Scientist: The target is a bacterial J domain-containing protein, or possibly one domain of it, and the binder is a 63-residue minibinder.

Target: MYKWFTGIKTIEELRQRYRELLKKYHPDNEGGSIEITQEINAEYDRLFDVLSKEQHKDEETPKYDYQAENDAFKAVLNTIISYNMEIELIGNWIWCFDGFAYKDRLKELGFKFAPKKKAWTWHFGDYVRYSKGEITLDEIRQKYGSKKVGSKSKQYAIS

Starting binder: SIEESGFTDDDLVYLYELVLQYSTEKTPEGQIAFLRDLFDDYTDDEVRIIYFASRAAYRRRYQ

Backbone model:
Amino acid sequence: MYKWFTGIKTIEELRQRYRELLKKYHPDNEGGSIEITQEINAEYDRLFDVLSKEQHKDEETPKYDYQAENDAFKAVLNTIISYNMEIELIGNWIWCFDGFAYKDRLKELGFKFAPKKKAWTWHFGDYVRYSKGEITLDEIRQKYGSKKVGSKSKQYAIS
Amino acid sequence: SIEESGFTDDDLVYLYELVLQYSTEKTPEGQIAFLRDLFDDYTDDEVRIIYFASRAAYRRRYQ
């Protein structure tokens, strides 16, 4: 039985409802509650497990680490949900409009600026470019010394 | 050239407005570096072209 996520049938629906609930109840937002947010996260986690298994039950091999992607998505969304900007969820992408005031933080979280769309975009592959959850972007920079880690985004052939 | 990049005059004015609002640098080279930090897929020469085109487009619109 789900108190916060009734009638959810897809991961996309789950994530749209999650954004709506965090907008209202996240502790960083006015009128938010840590206890309510913990309830929301617990239901989200249980329902994600069910929906993810159903969605991927016929796959011979995973396309990526679905749990790592979900953990990153939750962390990013919880961080930005209190920002005064428009947040749209499209597939596994987070799009932020009118968010340039937060550019330094968005870049730190792995967002890329799309100048023709006037938007900041986030996708799991862009956050961890060389390996899934095994090393951080800072570790990649230290190990390989590249100033242009972001400029090699096409090396991450993630669909 | 700037036309090959697909930036419209509105895009160029928008970019220069971002420079004016968010860059702490007042020199062209500092402002080019600000744009360089935003763009992944452009060469240093292309970023310079975009910068001067953006400044020109802004000046034409607002004199």

What is the site like?

Colleague: The target offers nonpolar surface at Phe100, Ala101, Phe113, Pro115 and Trp120, along with Asp104 and a set of lysines: Lys103, Lys107, Lys112, Lys116 and Lys118. All structures and binding effects here are computed, not measured. Each variant is compared with the reference, the best design so far.

Scientist: Take G6W, Y14W and F39I together. The binder's Gly6 grazes target Lys116, its Tyr14 in helix 1 rests against Lys118, and its loop residue Phe39 lies on Pro115. How does this variant bind?

Colleague: It is predicted to bind more weakly than the reference. No reliable pose emerges, so the new contacts are unknown. The bulky tryptophans may be hard to accommodate, but no single mutation can be blamed.

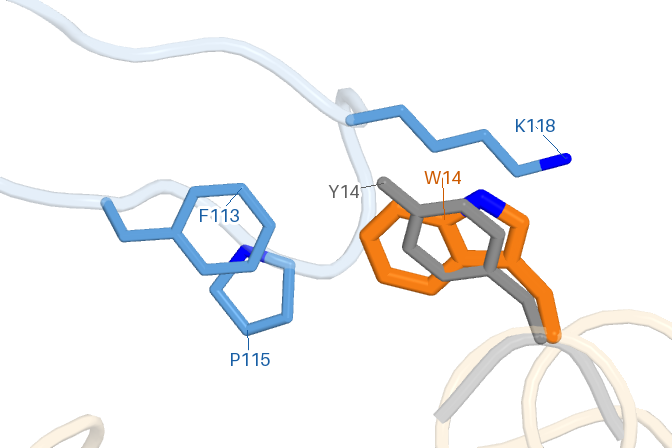
Y14W overlaid on the reference pose, with the old side chain gray, the new one orange, and target Phe113, Pro115 and Lys118 blue. Only one of the repeated predictions is pictured each time, with dashes for its possible hydrogen bonds; a bond that most other predictions lack is treated as absent in the text.

Scientist: What is the consequence of L15I, D37L and F39E? Binder Leu15 brushes target Pro115, which Phe39 also contacts, and Asp37 in helix 2 forms a salt bridge with target Lys107.

Colleague: Reduced predicted binding, with an uncertain pose. Leucine cannot form that bridge, and glutamate brings charge to a nonpolar proline ring. Either could contribute.

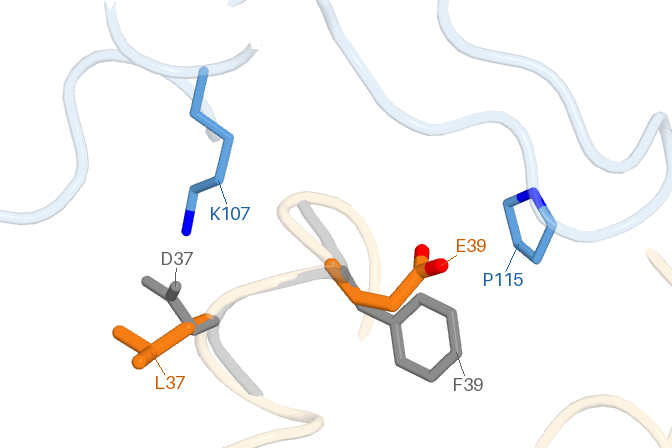
D37L and F39E overlaid on the reference pose, with target Lys107 and Pro115.

Scientist: I'm deciding whether to order D40E. The binder's loop residue Asp40 lies against target Lys112 and pairs with its charge. Better or worse?

Colleague: Neither; the prediction is about the same. Glu40 keeps both the packing and the salt bridge, so the loop seems to tolerate a longer acid. Asp40 stays.

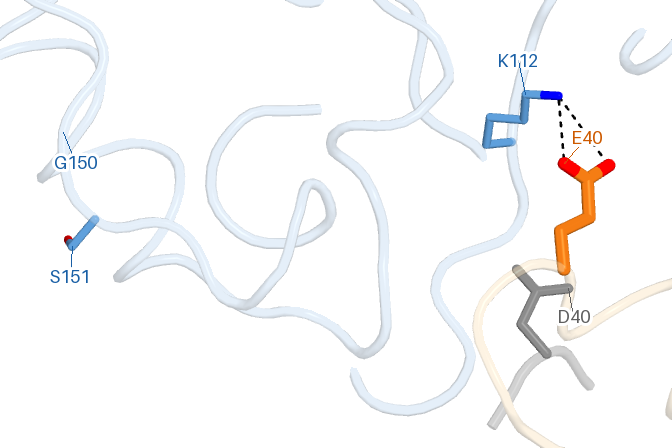
D40E with target Lys112, Gly150 and Ser151.

Scientist: Describe how Y14D binds. It replaces the binder ring that rests on target Lys118.

Colleague: It is expected to bind more weakly than the reference, and it cannot be placed with confidence. An acid near lysine sounds attractive, but lysine also has a long hydrocarbon stem, which tyrosine probably covers better than a short aspartate can.

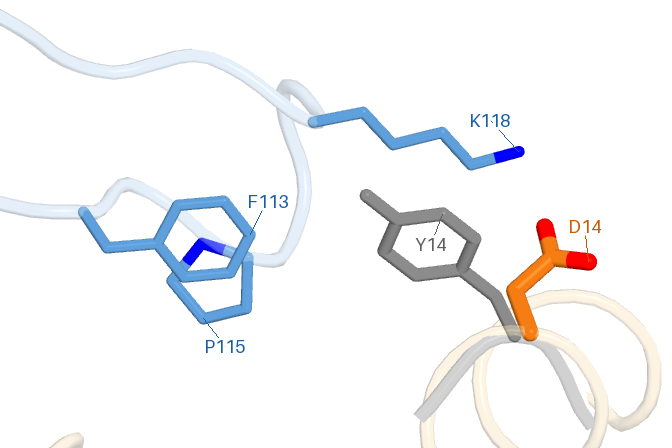
Y14D overlaid on the reference pose, with target Phe113, Pro115 and Lys118.

Scientist: And the effect of Y14L, at that same contact with target Lys118?

Colleague: Reduced binding in the prediction, again without a dependable pose. Being nonpolar is apparently not enough. Tyrosine's flat ring, reach or hydroxyl may matter.

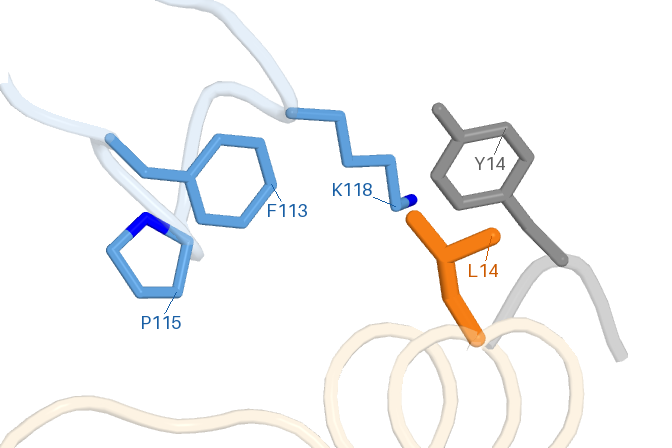
Y14L with target Phe113, Pro115 and Lys118.

Scientist: Would F39M be a better or worse order? It changes the binder loop residue lying on target Pro115.

Colleague: Better; predicted binding improves, and this becomes the reference. Met39 also sits against Pro115, so the contacts alone don't explain the gain. A flexible side chain may fit around the proline more easily than a rigid ring.

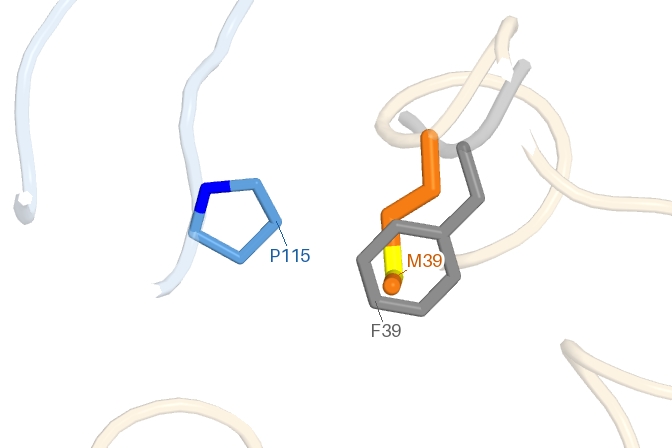
F39M with target Pro115.

Scientist: On that background, how does G6L with Y14D and D37Q bind? Binder Gly6 skims target Lys116, Tyr14 now meets target Phe113 and Lys118, and Asp37 holds target Lys107 through a salt bridge and a backbone hydrogen bond.

Colleague: It is predicted to bind far more weakly than the reference, with no trustworthy pose. Y14D is unfavorable by itself, and neutralizing Asp37 may add to the cost, though its share cannot be separated from that of G6L.

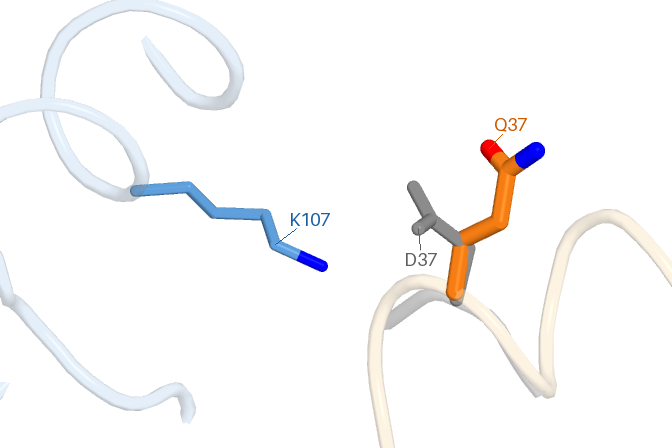
D37Q overlaid on the reference pose, with target Lys107.

Scientist: Summarize S5L. Ser5, in the binder's opening loop, makes a backbone hydrogen bond to target Lys116.

Colleague: Enhanced predicted binding, so Leu5 joins Met39 in the reference. The hydrogen bond persists, and no new contact accounts for the improvement. Leucine might favor a loop shape that presents the backbone well.

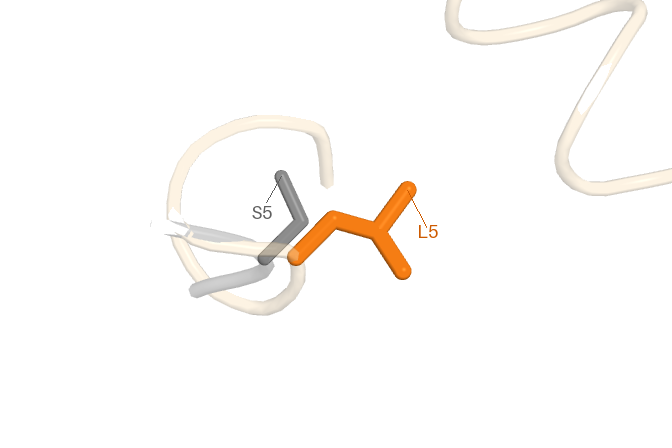
S5L with the old binder overlaid on the new pose and no target residue close enough to draw.

Scientist: Should I order Y14M with F34T and L38M? Binder Tyr14 contacts target Phe113 and Lys118. In helix 2, Phe34 and Leu38 both meet target Phe100, and Leu38 also reaches target Trp120.

Colleague: It is far worse; computed binding drops sharply, and the pose is unresolved. Removing aromatic rings from both helices may undermine the nonpolar face, but the individual effects are unknown.

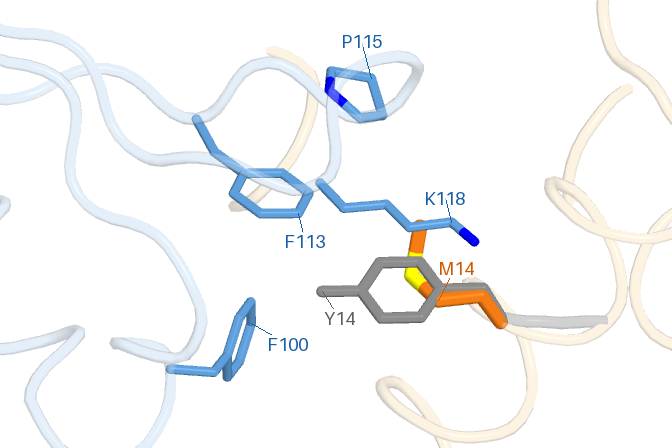
Y14M overlaid on the reference pose, with target Phe100, Phe113, Pro115 and Lys118.

Scientist: How does D40E bind in the present background, where binder Asp40 only grazes target Lys112?

Colleague: It is modelled to bind much as the reference does, so it isn't kept. Glu40 makes only glancing contact with target Lys107 and Lys112, and the extra reach seems to buy little.

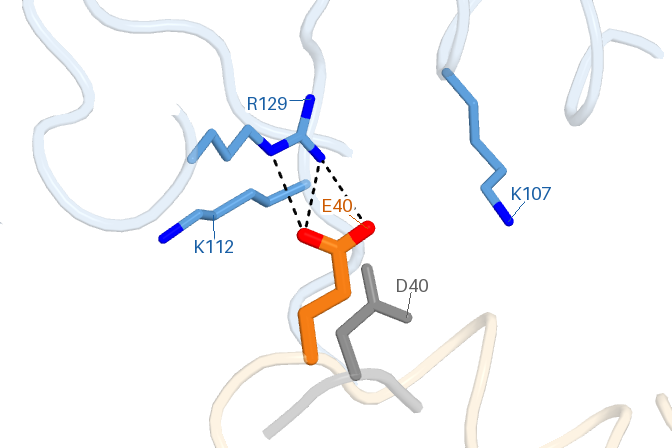
D40E with target Lys107, Lys112 and Arg129.

Scientist: What follows from L5D, at the binder's backbone hydrogen bond to target Lys116?

Colleague: Reduced predicted binding. Asp5 keeps the bond, but the binder shifts on the target. Serine, leucine and aspartate all make this bond yet fare differently, which suggests that the side chain influences how the loop sits. A nearby lysine does not guarantee that an acid helps.

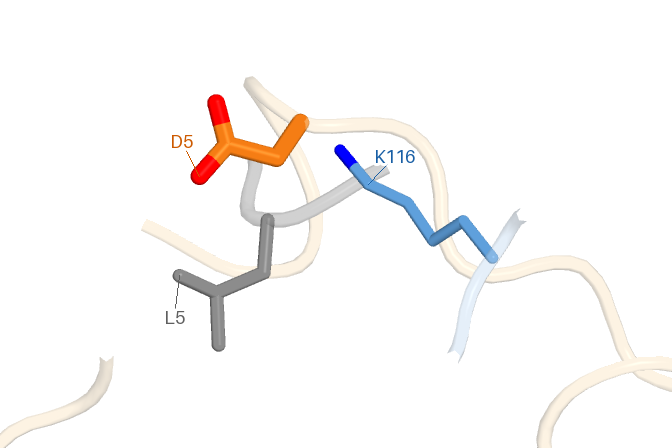
L5D with target Lys116.

Scientist: Is Y58H better or worse? Tyr58, in binder helix 3, has no consistent contact with the target.

Colleague: Neither; expected binding is about the same, and Tyr58 stays. Histidine makes no lasting contact either, which probably explains the indifference.

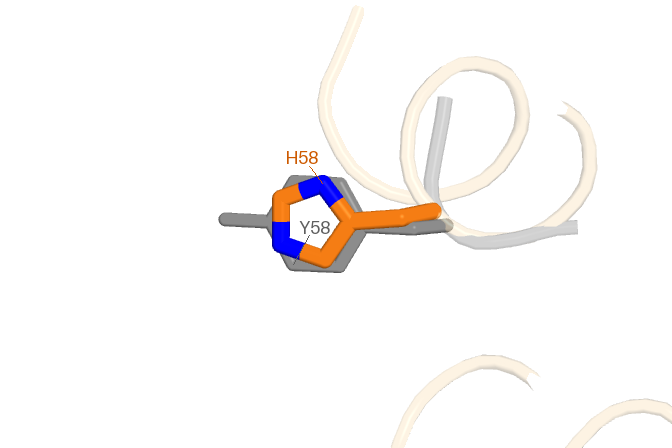
Y58H, with no target residue close enough to draw.

Scientist: Describe S1Q, M39F and D40E together. Binder Ser1 has no regular partner, Met39 rests on target Pro115, and Asp40 brushes target Lys112.

Colleague: That variant is predicted to bind more weakly than the reference. Gln1 stays free, Phe39 meets Pro115, and Glu40 gains packing and a salt bridge with Lys112, while binder Tyr14 loses target Phe113. Undoing F39M is the likeliest cause, given the single mutations at 39 and 40. The added bridge evidently doesn't compensate.

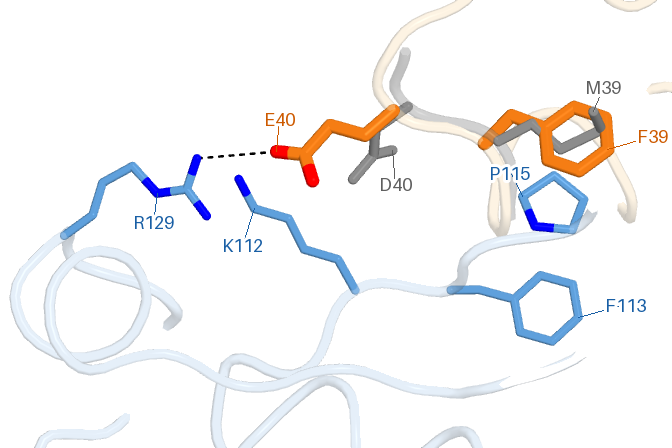
D40E and M39F with target Lys112, Phe113, Pro115 and Arg129.

Scientist: What is the effect of G6A, Y42A and I49E? In the binder's loops, Gly6 skims target Lys116, and Tyr42 lightly touches target Pro115 and Lys116. Ile49 in helix 3 has no steady target partner.

Colleague: Reduced computed binding. The pose moves, and Ala6 gains a backbone hydrogen bond to Lys116 as binder Leu5 loses its own. Neither Ala42 nor Glu49 engages the target. Removing a ring and adding a charge might disturb the binder's own packing, but the cause isn't isolated.

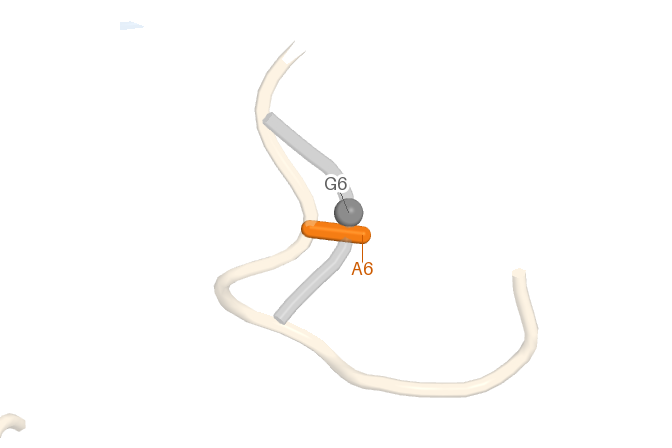
G6A with the old binder overlaid on the new pose and no target residue close enough to draw.

Scientist: I'm considering F7Y with L15V and D37E. The binder's loop residue Phe7 lies against target Pro115 and Lys116, Leu15 grazes target Phe113 and Pro115, and Asp37 bridges to target Lys107. Better or worse?

Colleague: Worse; predicted binding drops. Tyr7 keeps the same partners, Val15 brushes only Pro115, and binder Asp11 gains contact with Lys116. Glu37 retains the backbone hydrogen bond to Lys107 but loses the salt bridge. That pairing may depend on side-chain length as well as charge, although the other mutations could also contribute.

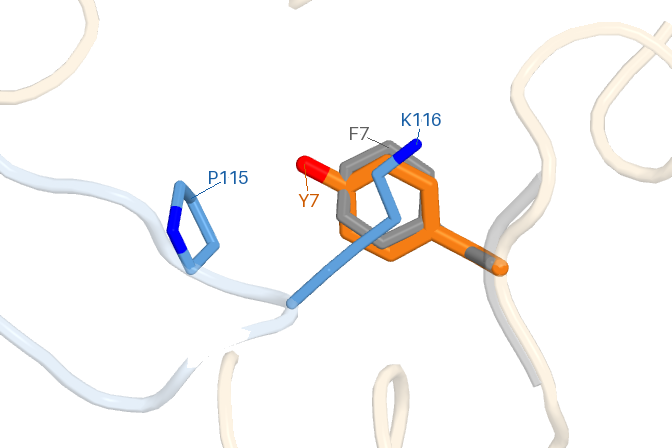
F7Y with the old binder overlaid on the new pose, beside target Pro115 and Lys116.

Scientist: How does S1Q alone bind? Ser1, at the binder's tip, has no stable target contact.

Colleague: It is expected to bind about as the reference does, and isn't carried forward. Gln1 finds no partner either, which supports reading it as a bystander when combined with M39F and D40E.

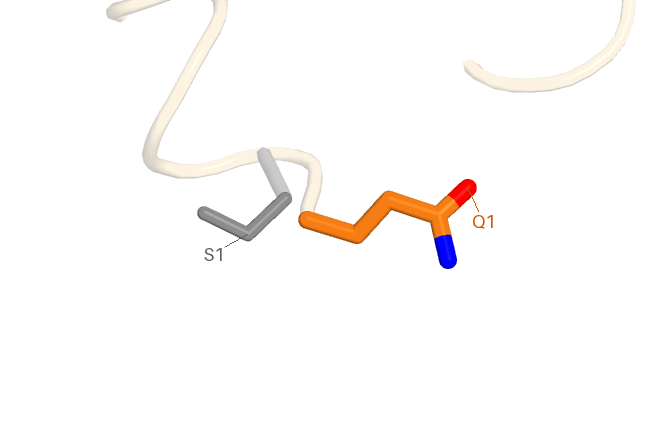
S1Q, with no target residue close enough to draw.

Scientist: Summarize Y14Q, which replaces the binder ring lying against target Phe113 and Lys118.

Colleague: Greatly reduced predicted binding, with no credible pose. Glutamine can form hydrogen bonds but lacks a broad aromatic face. Together with aspartate and leucine, it points to a need for tyrosine's shape.

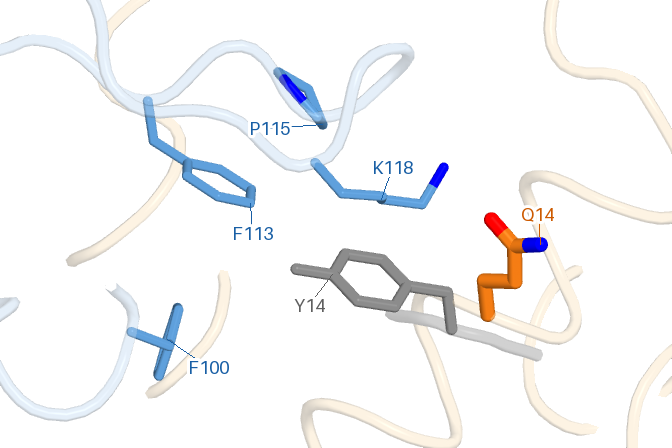
Y14Q with target Phe100, Phe113, Pro115 and Lys118.

Scientist: Is Y14E with Y22F and M39G worth ordering? Binder Tyr14 meets target Phe113 and Lys118, Tyr22 further along helix 1 covers target Phe100 and Ala101, and Met39 sits on target Pro115.

Colleague: It is far worse; modelled binding falls steeply, and the binder has no reliable placement. Losing Tyr14 is a likely cause, and glycine leaves no side chain to cover Pro115. This says little about Y22F, which removes only a hydroxyl.

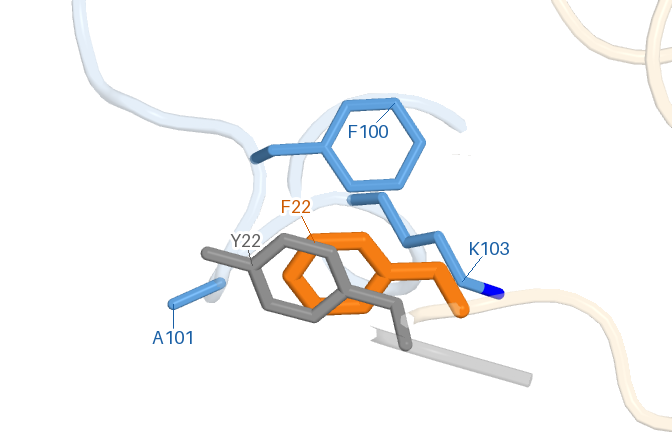
Y22F with target Phe100, Ala101 and Lys103.

Scientist: Describe L15F, L38A and R59E together. Leu15 in binder helix 1 skims target Phe113 and Pro115, Leu38 rests against target Phe100 and Trp120, and Arg59 in helix 3 has no regular target contact.

Colleague: It is predicted to bind more tightly than the reference, and replaces it. Phe15 settles against Pro115, Ala38 keeps only Phe100, and Glu59 stays unengaged. Binder Asp37 gains a salt bridge to target Lys103, though it also nears the like charge of target Asp104, and binder Asp40 bridges to target Lys107. Binder Tyr14 and Leu18 both lose Phe113.

Enlarging one side chain while shrinking another may let the helices bring their acids closer to the lysines, and Glu59 makes the binder more negative overall. None of the mutations is tested alone, so the credit belongs to the set.

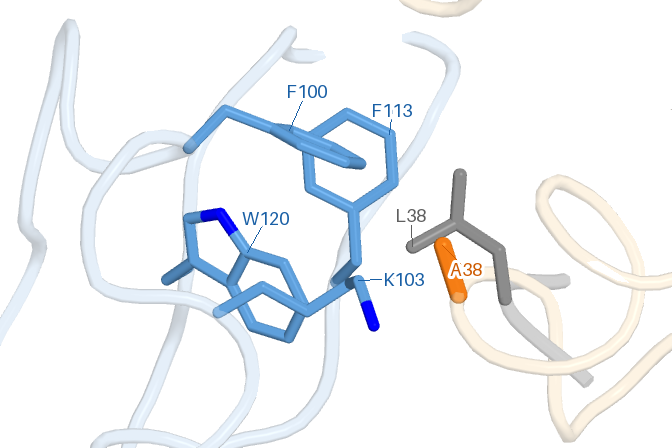
L38A with target Phe100, Lys103, Phe113 and Trp120.

Scientist: Which design is best overall?

Colleague: That one, carrying S5L, L15F, L38A, F39M and R59E. It is predicted to bind far better than the start, and its interface is modelled with confidence.

Its sequence: SIEELGFTDDDLVYFYELVLQYSTEKTPEGQIAFLRDAMDDYTDDEVRIIYFASRAAYERRYQ

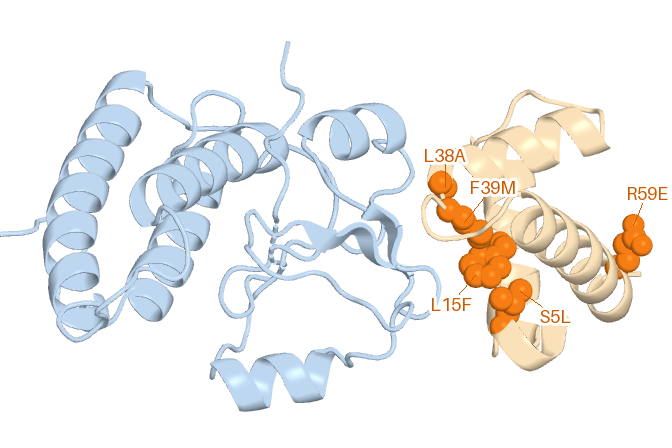
The whole complex, with the target pale blue, the binder pale orange, and side chains that differ from the start as orange spheres.

Scientist: So what does this target want from a binder?

Colleague: The predictions favor nonpolar cover around target Pro115 and Phe100. The binder surrounds Pro115 with Phe7, Phe15, Met39 and Tyr42, with methionine preferred to phenylalanine at 39. It covers Phe100 with Leu18, Tyr22, Phe34 and Ala38, although the small residue at 38 is supported only alongside Phe15 and Glu59. The clearest preference is for tyrosine at binder position 14, against target Lys118: every variant replacing it has weaker predicted binding.

Around those patches, the predictions favor aspartates facing lysines. Binder Asp11 pairs with target Lys118, Asp37 with target Lys103 and Lys107, and Asp40 with Lys107. At binder position 5, which makes a backbone hydrogen bond to target Lys116, leucine fares better than serine or aspartate.

They argue against replacing Tyr14 or adding an acid merely because a lysine is close. Less firmly, since the evidence comes from combined mutations, they disfavor changing Asp37 or putting glutamate or glycine at 39. Little is expected from lengthening the acid at 40, or from changes at binder positions 1 and 58, which lie outside the interface.